User: The target is a stress responsive A B barrel domain from Fusarium.

Target sequence: MSQPIYRVTLFKIPREEDQQKVLDIYNSMPPRVLKGRRPYVRLVTVGKPKPDQRAQGFTVAAVSRFDTPDDMAFYDNECPCHAELKTFAKSVHEGMVMVYFDNELLSI

Starting nanobody, numbered sequentially along the chain: QVQLQESGGGLVQAGGSLRLSCAASGNISSNYVLGWYRQAPGKEREFVAGIHRVYTGYADSVKGRFTISRDNAKNTVYLQMNSLKPEDTAVYYCAALNLPGSLDYWGQGTQVTVSS

Advisor: All structures and outcomes here are computed predictions rather than measurements, and real binding may differ.

User: What happens with V33L and L99H, in the binder's CDR1 and CDR3, together with I51S in CDR2?

Advisor: This candidate is predicted to destabilize the complex severely. In the starting design, binder V33 rests against target P30 and P31, L99 against P30, and I51 grazes P31. Proline rings suit nonpolar partners, so the added polarity or altered shape may fit poorly, but no reliable pose emerges to show which. The starting design remains the template, the base for further substitutions.

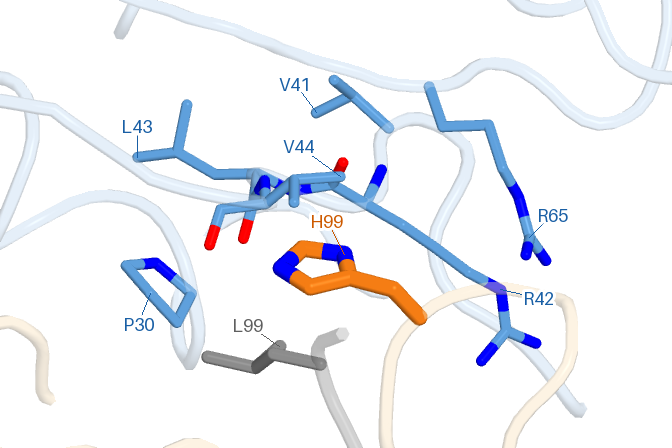
L99H laid onto the template's pose near target P30 and R42, with the old side chain gray, the new one orange and target residues blue. Each close-up shows one of several predicted models, with close polar atoms joined by dashes; the description keeps to bonds found in a majority of the models.

User: How about Y55F in CDR2, with L97I and N98D in CDR3?

Advisor: A large destabilization is predicted, and the template stays. Binder Y55 lies against target N27, S28 and P31, L97 covers target P39, and N98 just reaches target R42. The substitutions remove a hydroxyl, move a branch and add a charge, but the candidate cannot be placed reliably, leaving the cause open.

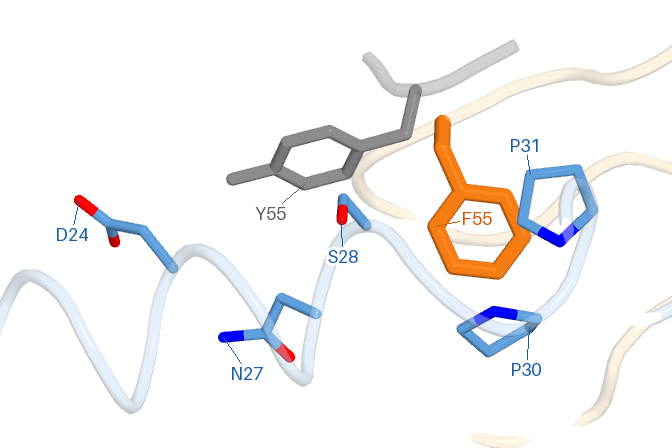
Y55F with target D24, N27, S28 and P31.

User: And G101T alone, in CDR3?

Advisor: It is predicted to stabilize the complex, so it enters the template. Binder G101 skims target R42 and R65, while threonine skims only R65. The new hydrogen bond comes from its neighbor, binder S102, to target R65. Threonine may help indirectly by restricting a flexible loop.

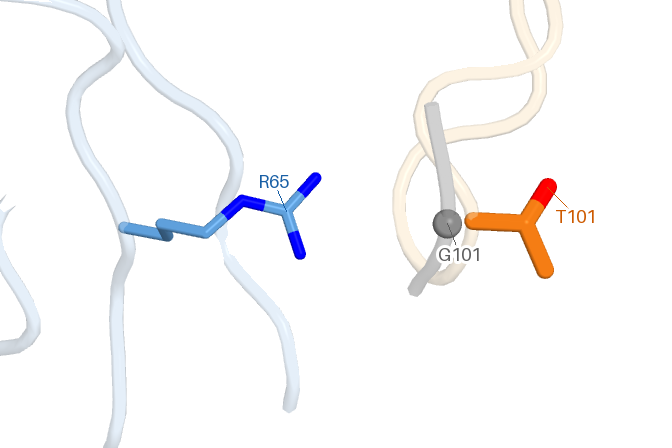
G101T beside target R65.

User: What do Y55I and G57I in CDR2 do alongside L99D?

Advisor: They are predicted to destabilize the complex greatly and are dropped. The binder loses its aromatic ring beside target N27, S28 and P31, gains bulk where G57 brushes target P31 and R32, and trades a nonpolar partner of target P30 for a charge. Any of these could hurt, and no dependable pose distinguishes them.

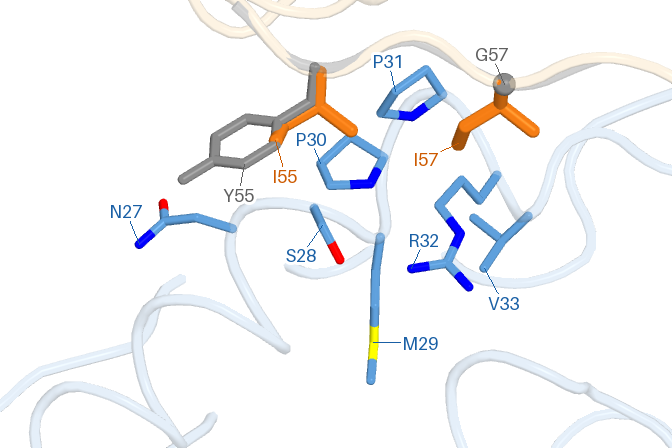
Y55I and G57I laid onto the template's pose near target N27, S28, P31 and R32.

User: Suppose I51V and H52I in CDR2 are combined with D104W in CDR3.

Advisor: The complex is predicted to be far less stable, so the template holds. Binder I51 only grazes target P31, but H52 sits against P30 and P31, and D104 forms a salt bridge with target R42. Tryptophan cannot supply that charge pairing, a plausible cost, though the candidate's placement is too uncertain to confirm it.

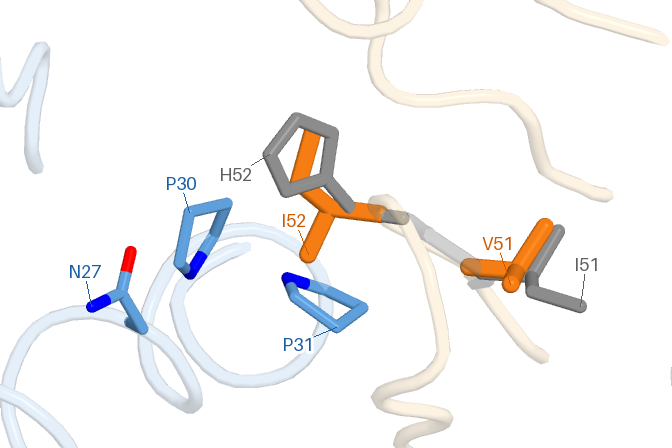
H52I and I51V laid onto the template's pose near target N27, P30 and P31.

User: What about R53M and G57P in CDR2, plus L103T in CDR3?

Advisor: This set is predicted to stabilize the complex and becomes the template. Where glycine made only glancing contact, binder P57 nestles against target S28, P31 and R32. Binder positions 53 and 103 have no lasting contact before or after.

The pose also shifts. Framework Y37 of the binder leaves target R37, meets target L34 and hydrogen bonds to the backbone of target P31, while binder F47 loses target L34 and H52 loses P31. Proline's compact, rigid ring plausibly suits this helical surface, although its contribution is not isolated.

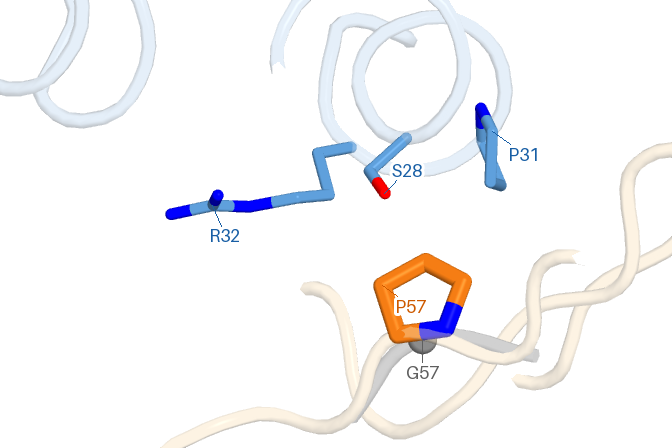
G57P near target S28, P31 and R32, with the old binder laid onto the new pose.

User: How does H52K fare with L97I and T101I?

Advisor: The prediction is strong destabilization, and none is kept. Binder H52 now lies against target N27 and hydrogen bonds to its backbone, an arrangement a long, flexible lysine may not reproduce. Binder L97 covers target P39, and T101 brushes target R42. With no trustworthy pose, the loss cannot be assigned.

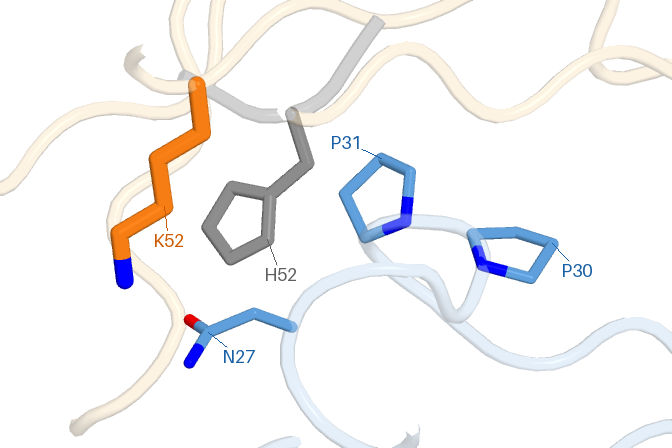
H52K with target N27, P30 and P31.

User: What comes of V54K in CDR2, with S102Y and D104E in CDR3?

Advisor: Together they are predicted to stabilize the complex, and all are carried forward. Binder S102 touches target R42, whereas tyrosine spreads across P39, R42 and L43 and hydrogen bonds to the L43 backbone. Binder D104 by now only skims target R37, R38 and P39, while the longer glutamate lies against R38 and bonds to its backbone. Binder position 54 makes no steady contact either way. Greater reach in CDR3 is a likely explanation.

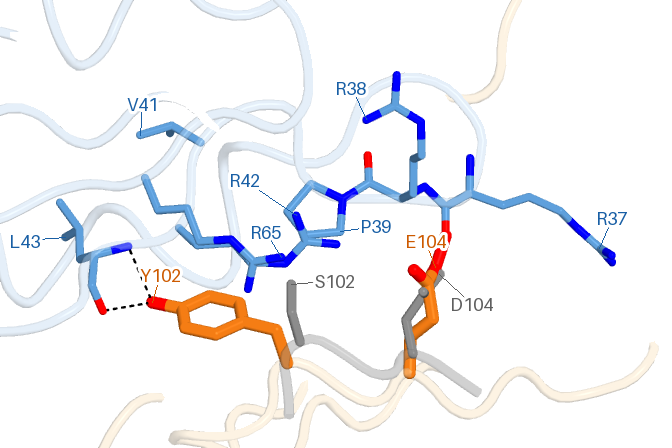
S102Y and D104E with target R37, R38, P39, R42 and L43.

User: What if V33F and G50M, in CDR1 and CDR2, accompany Y102D?

Advisor: That is predicted to destabilize the complex heavily, leaving the template unchanged. Binder F33 keeps target P31 but loses P30, and M50 presses on P31, which glycine only grazed. Binder D102 gives up tyrosine's contacts for salt bridges with target R32 and R65. The pose shifts, pulling binder P57 off target P31 and R32 and breaking the bond from H52 to target N27. The new charge pairs apparently cannot make up for the disturbed fit.

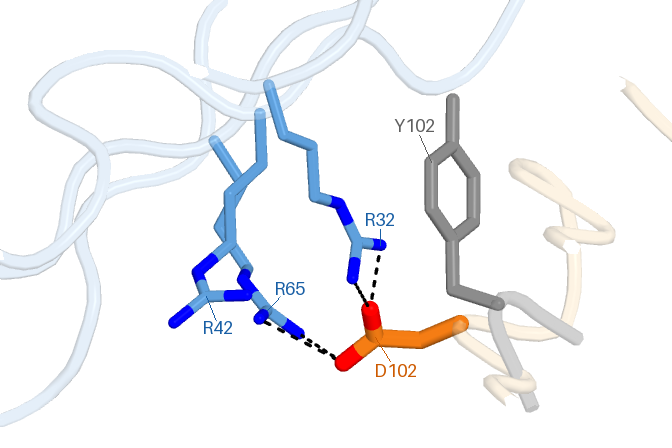
Y102D near target R32, R42 and R65, with the old binder laid onto the new pose.

User: And I51R, P57M and Y102L?

Advisor: These are predicted to make the complex much less stable and are discarded. Binder I51 has no steady target contact, but arginine there might disturb the nanobody's own core. Methionine replaces the ring fitted against target S28, P31 and R32, and leucine has no hydroxyl to offer the target L43 backbone. These remain possibilities, as no pose is convincing.

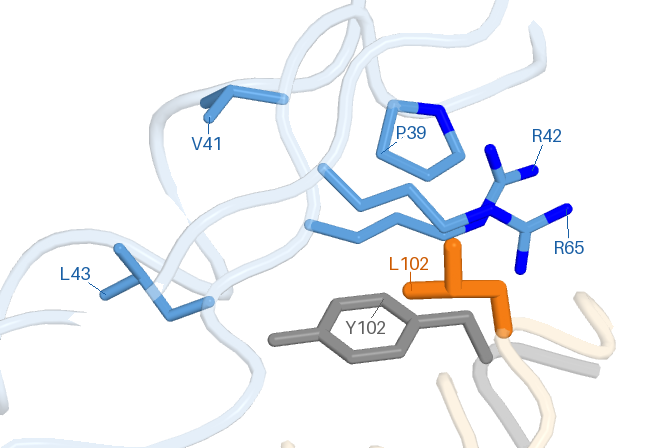
Y102L laid onto the template's pose near target P39, R42 and L43.

User: What is the effect of N31I and L34Y in CDR1, with N98D?

Advisor: Stabilization is predicted, making this the new template. Binder positions 31 and 98 have no steady contact, and position 34 only grazes target P31 with either side chain, so their own contacts do not explain the gain.

Elsewhere, binder Y37 and framework R45 gain hydrogen bonds to the backbones of target L34 and K35, respectively, and binder L97 reaches target L34, though H52 lies less closely against target N27. R45 also leaves target R37, probably easing repulsion between positive charges. Since N98D appeared in an earlier destabilized candidate, it is evidently tolerated in at least this setting.

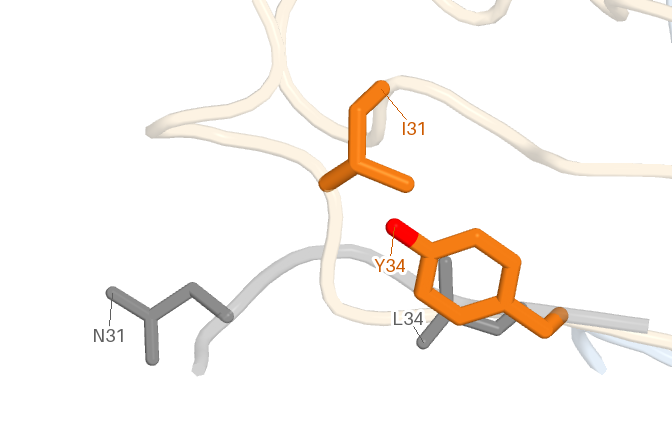
L34Y and N31I in the binder, with no target residue close enough to be drawn.

User: How do I51E, Y55E and P57A perform, all in CDR2?

Advisor: They are predicted to destabilize the complex sharply, and the template stands. Binder Y55 now lies against target D24 and N27 and hydrogen bonds to D24, so glutamate would put acid beside acid. Alanine offers target S28, P31 and R32 less surface than proline, and E51 charges a position that only skims P31. No reliable pose tests these explanations.

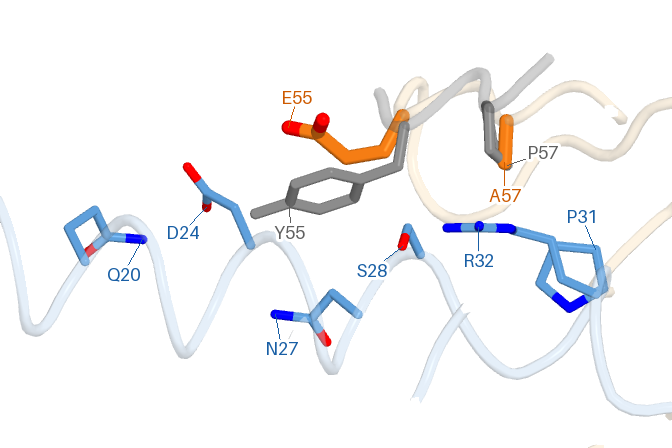
Y55E and P57A with target D24, N27, S28, P31 and R32.

User: What about G50Y by itself?

Advisor: A large loss of stability is predicted, so glycine stays. Binder G50 lies just within reach of target P31, and with tyrosine no credible pose is found. There is probably too little room for a large side chain, which also fits the earlier candidate containing G50M.

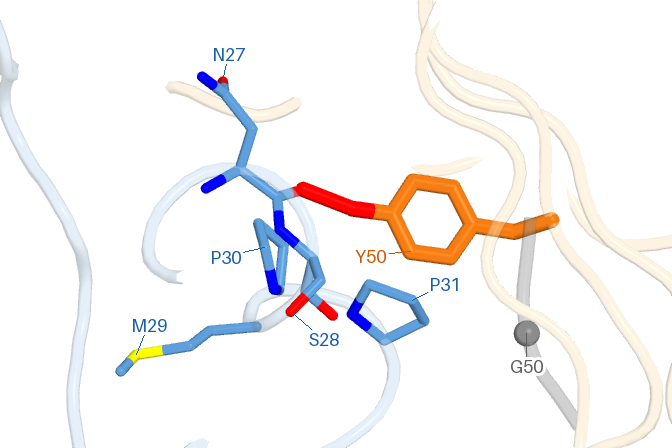
G50Y with target N27, P30 and P31.

User: What follows from I51V, L97P and T103I?

Advisor: The candidate is predicted to destabilize the complex substantially and is set aside. Binder L97 covers target L34 and P39, whereas proline holds neither. V51 still grazes target P31, and I103 loses a faint touch on target R37. Binder Y37, R45 and Y102 lose hydrogen bonds to the target backbone, and R45 returns beside target R37, although binder P100 gains a bond to target R42. Losing leucine's nonpolar cover may loosen this whole region.

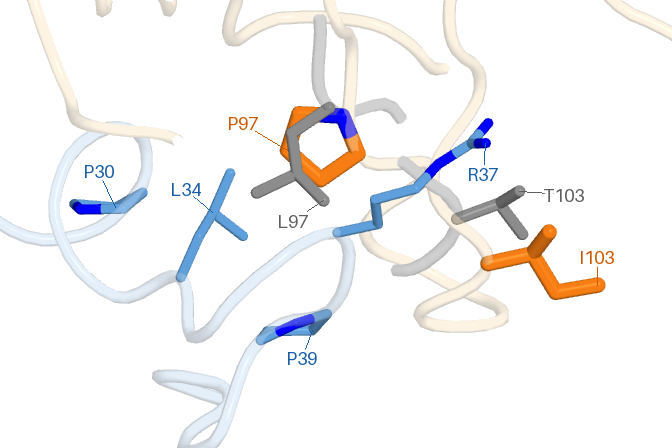
L97P and T103I with target P30, L34, R37 and P39.

User: And P57L as a single substitution?

Advisor: On its own, it is predicted to destabilize the complex greatly, so proline is retained. Binder P57 meets target S28, P31 and R32, but leucine keeps only R32. Farther away, binder R45 and E104 lose bonds to the backbones of target K35 and G36, and L97 leaves target P39. New contacts from binder H52 and L99 to the target's helical prolines do not compensate. Proline's shape seems to matter beyond its nonpolar character.

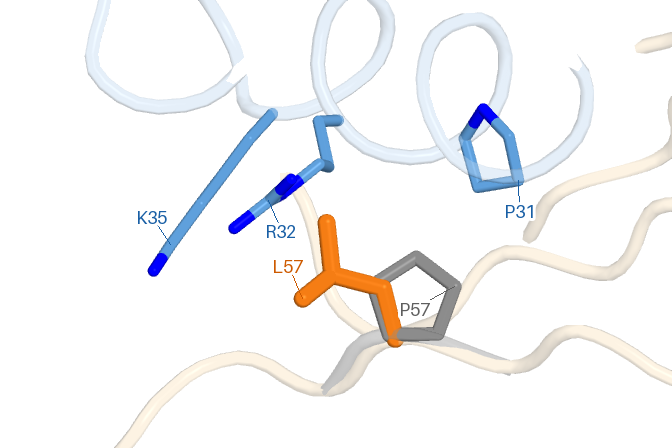
P57L near target P31, R32 and K35, with the old binder laid onto the new pose.

User: What happens when H52Y, L97I and E104W are combined?

Advisor: The complex is predicted to be destabilized by a wide margin, and the template is kept. Binder E104 by now runs along the target loop from L34 to P39, hydrogen bonding to the backbone of K35, G36 and R37. Tryptophan touches target P31, L34 and P39 but makes none of those bonds. Binder Y52 loses histidine's bond to target N27, and I97 moves from target L34 and P39 to P31. Bulk appears to be a poor replacement for well-placed polar groups.

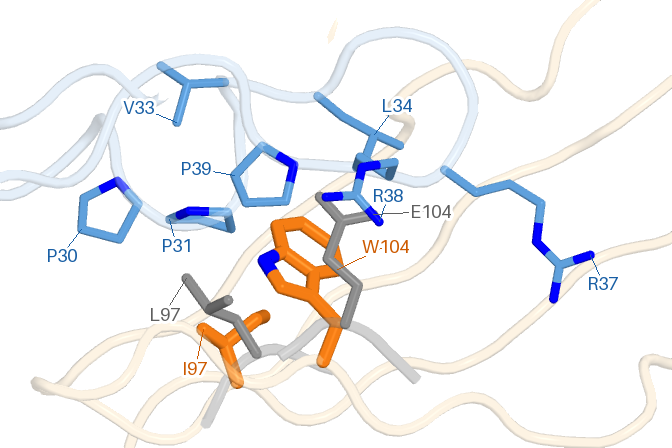
E104W and L97I with target P31, L34, R37, R38 and P39.

User: How does Y102N do alone?

Advisor: It is predicted to stabilize the complex and joins the template. Asparagine keeps tyrosine's contact with target P39 and R42 but loses the bond to the target L43 backbone. In exchange, the backbones of binder L99 and P100 hydrogen bond to target R42. The smaller side chain may let CDR3 settle around that arginine, suggesting the aromatic ring is dispensable here.

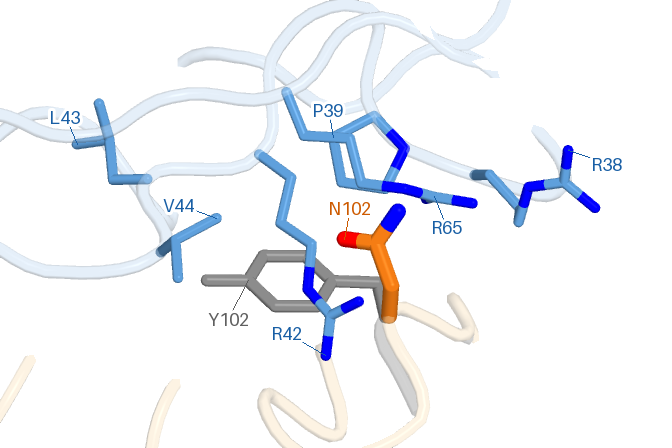
Y102N with target P39, R42 and L43.

User: What does V33P do?

Advisor: This substitution is predicted to destabilize the complex severely, so valine remains. Binder V33 sits against target P30 and P31. Proline is similar in size but constrains the backbone and removes its amide hydrogen, which could distort CDR1, though the pose is too uncertain to tell.

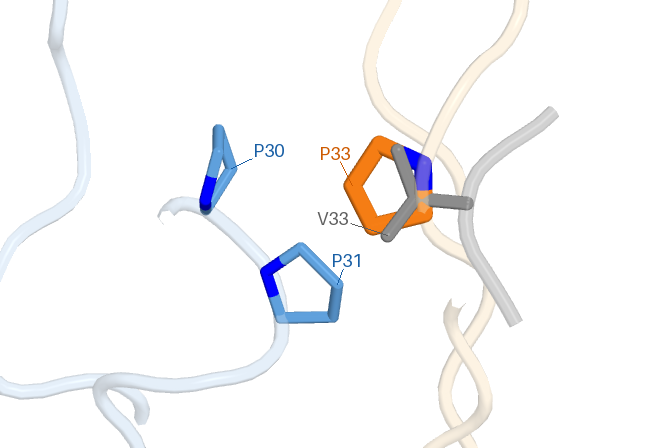
V33P with target P30 and P31.

User: And Y55F without other substitutions?

Advisor: It is predicted to destabilize the complex, plainly though not drastically, and tyrosine stays. Phenylalanine preserves the ring's contact with target D24 and N27 but cannot hydrogen bond to D24. Only the hydroxyl differs, so that bond is the likely reason tyrosine is favored.

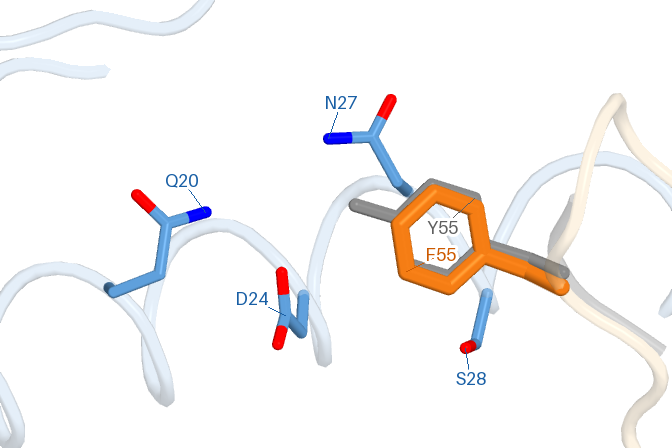
Y55F with target Q20, D24, N27 and S28.

User: Which design comes out best overall?

Advisor: The template that gained Y102N, which is predicted to form a far more stable complex than the start. Relative to the starting nanobody, it carries N31I, L34Y, R53M, V54K, G57P, N98D, G101T, S102N, L103T and D104E.

Final sequence: QVQLQESGGGLVQAGGSLRLSCAASGNISSIYVYGWYRQAPGKEREFVAGIHMKYTPYADSVKGRFTISRDNAKNTVYLQMNSLKPEDTAVYYCAALDLPTNTEYWGQGTQVTVSS

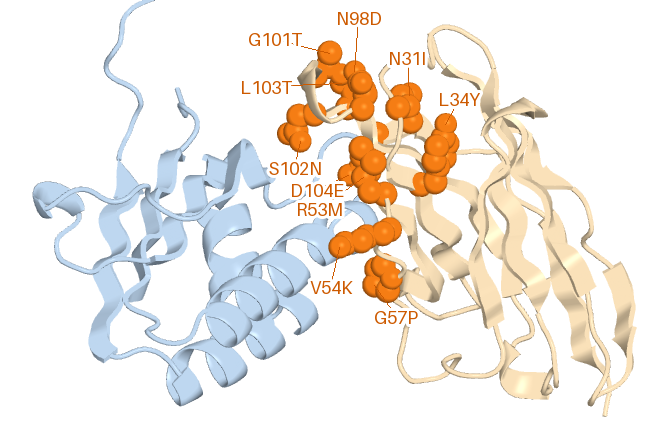
The whole final complex, with the target pale blue, the binder pale orange and side chains that differ from the start as orange spheres.

User: What does this target want from a binder?

Advisor: Around the target's helical stretch from D24 to R32, the predictions favor a close, compact fit. Binder V33 and P57 flank the proline-rich patch, supported by F47, with glycine leaving room at position 50. H52 bonds to the target N27 backbone, and Y55 offers both a ring and a hydroxyl to target D24.

Along the target loop from L34 to P39, they favor hydrogen bonds to exposed backbone, supplied by binder E104 and framework Y37, R45 and W106, with L97 as nonpolar cover for target L34 and P39. At target R42, they favor a small polar asparagine at binder position 102 and bonds from the CDR3 backbone, with threonine at 101 perhaps steadying the loop.

The clearest things to avoid in the binder, each shown by a single substitution, are a bulky ring at 50, proline at 33, leucine at 57 and loss of the hydroxyl at 55. Combined substitutions suggest, less firmly, avoiding replacements for H52 or L97, tryptophan at 104, and arrangements that leave binder R45 beside target R37.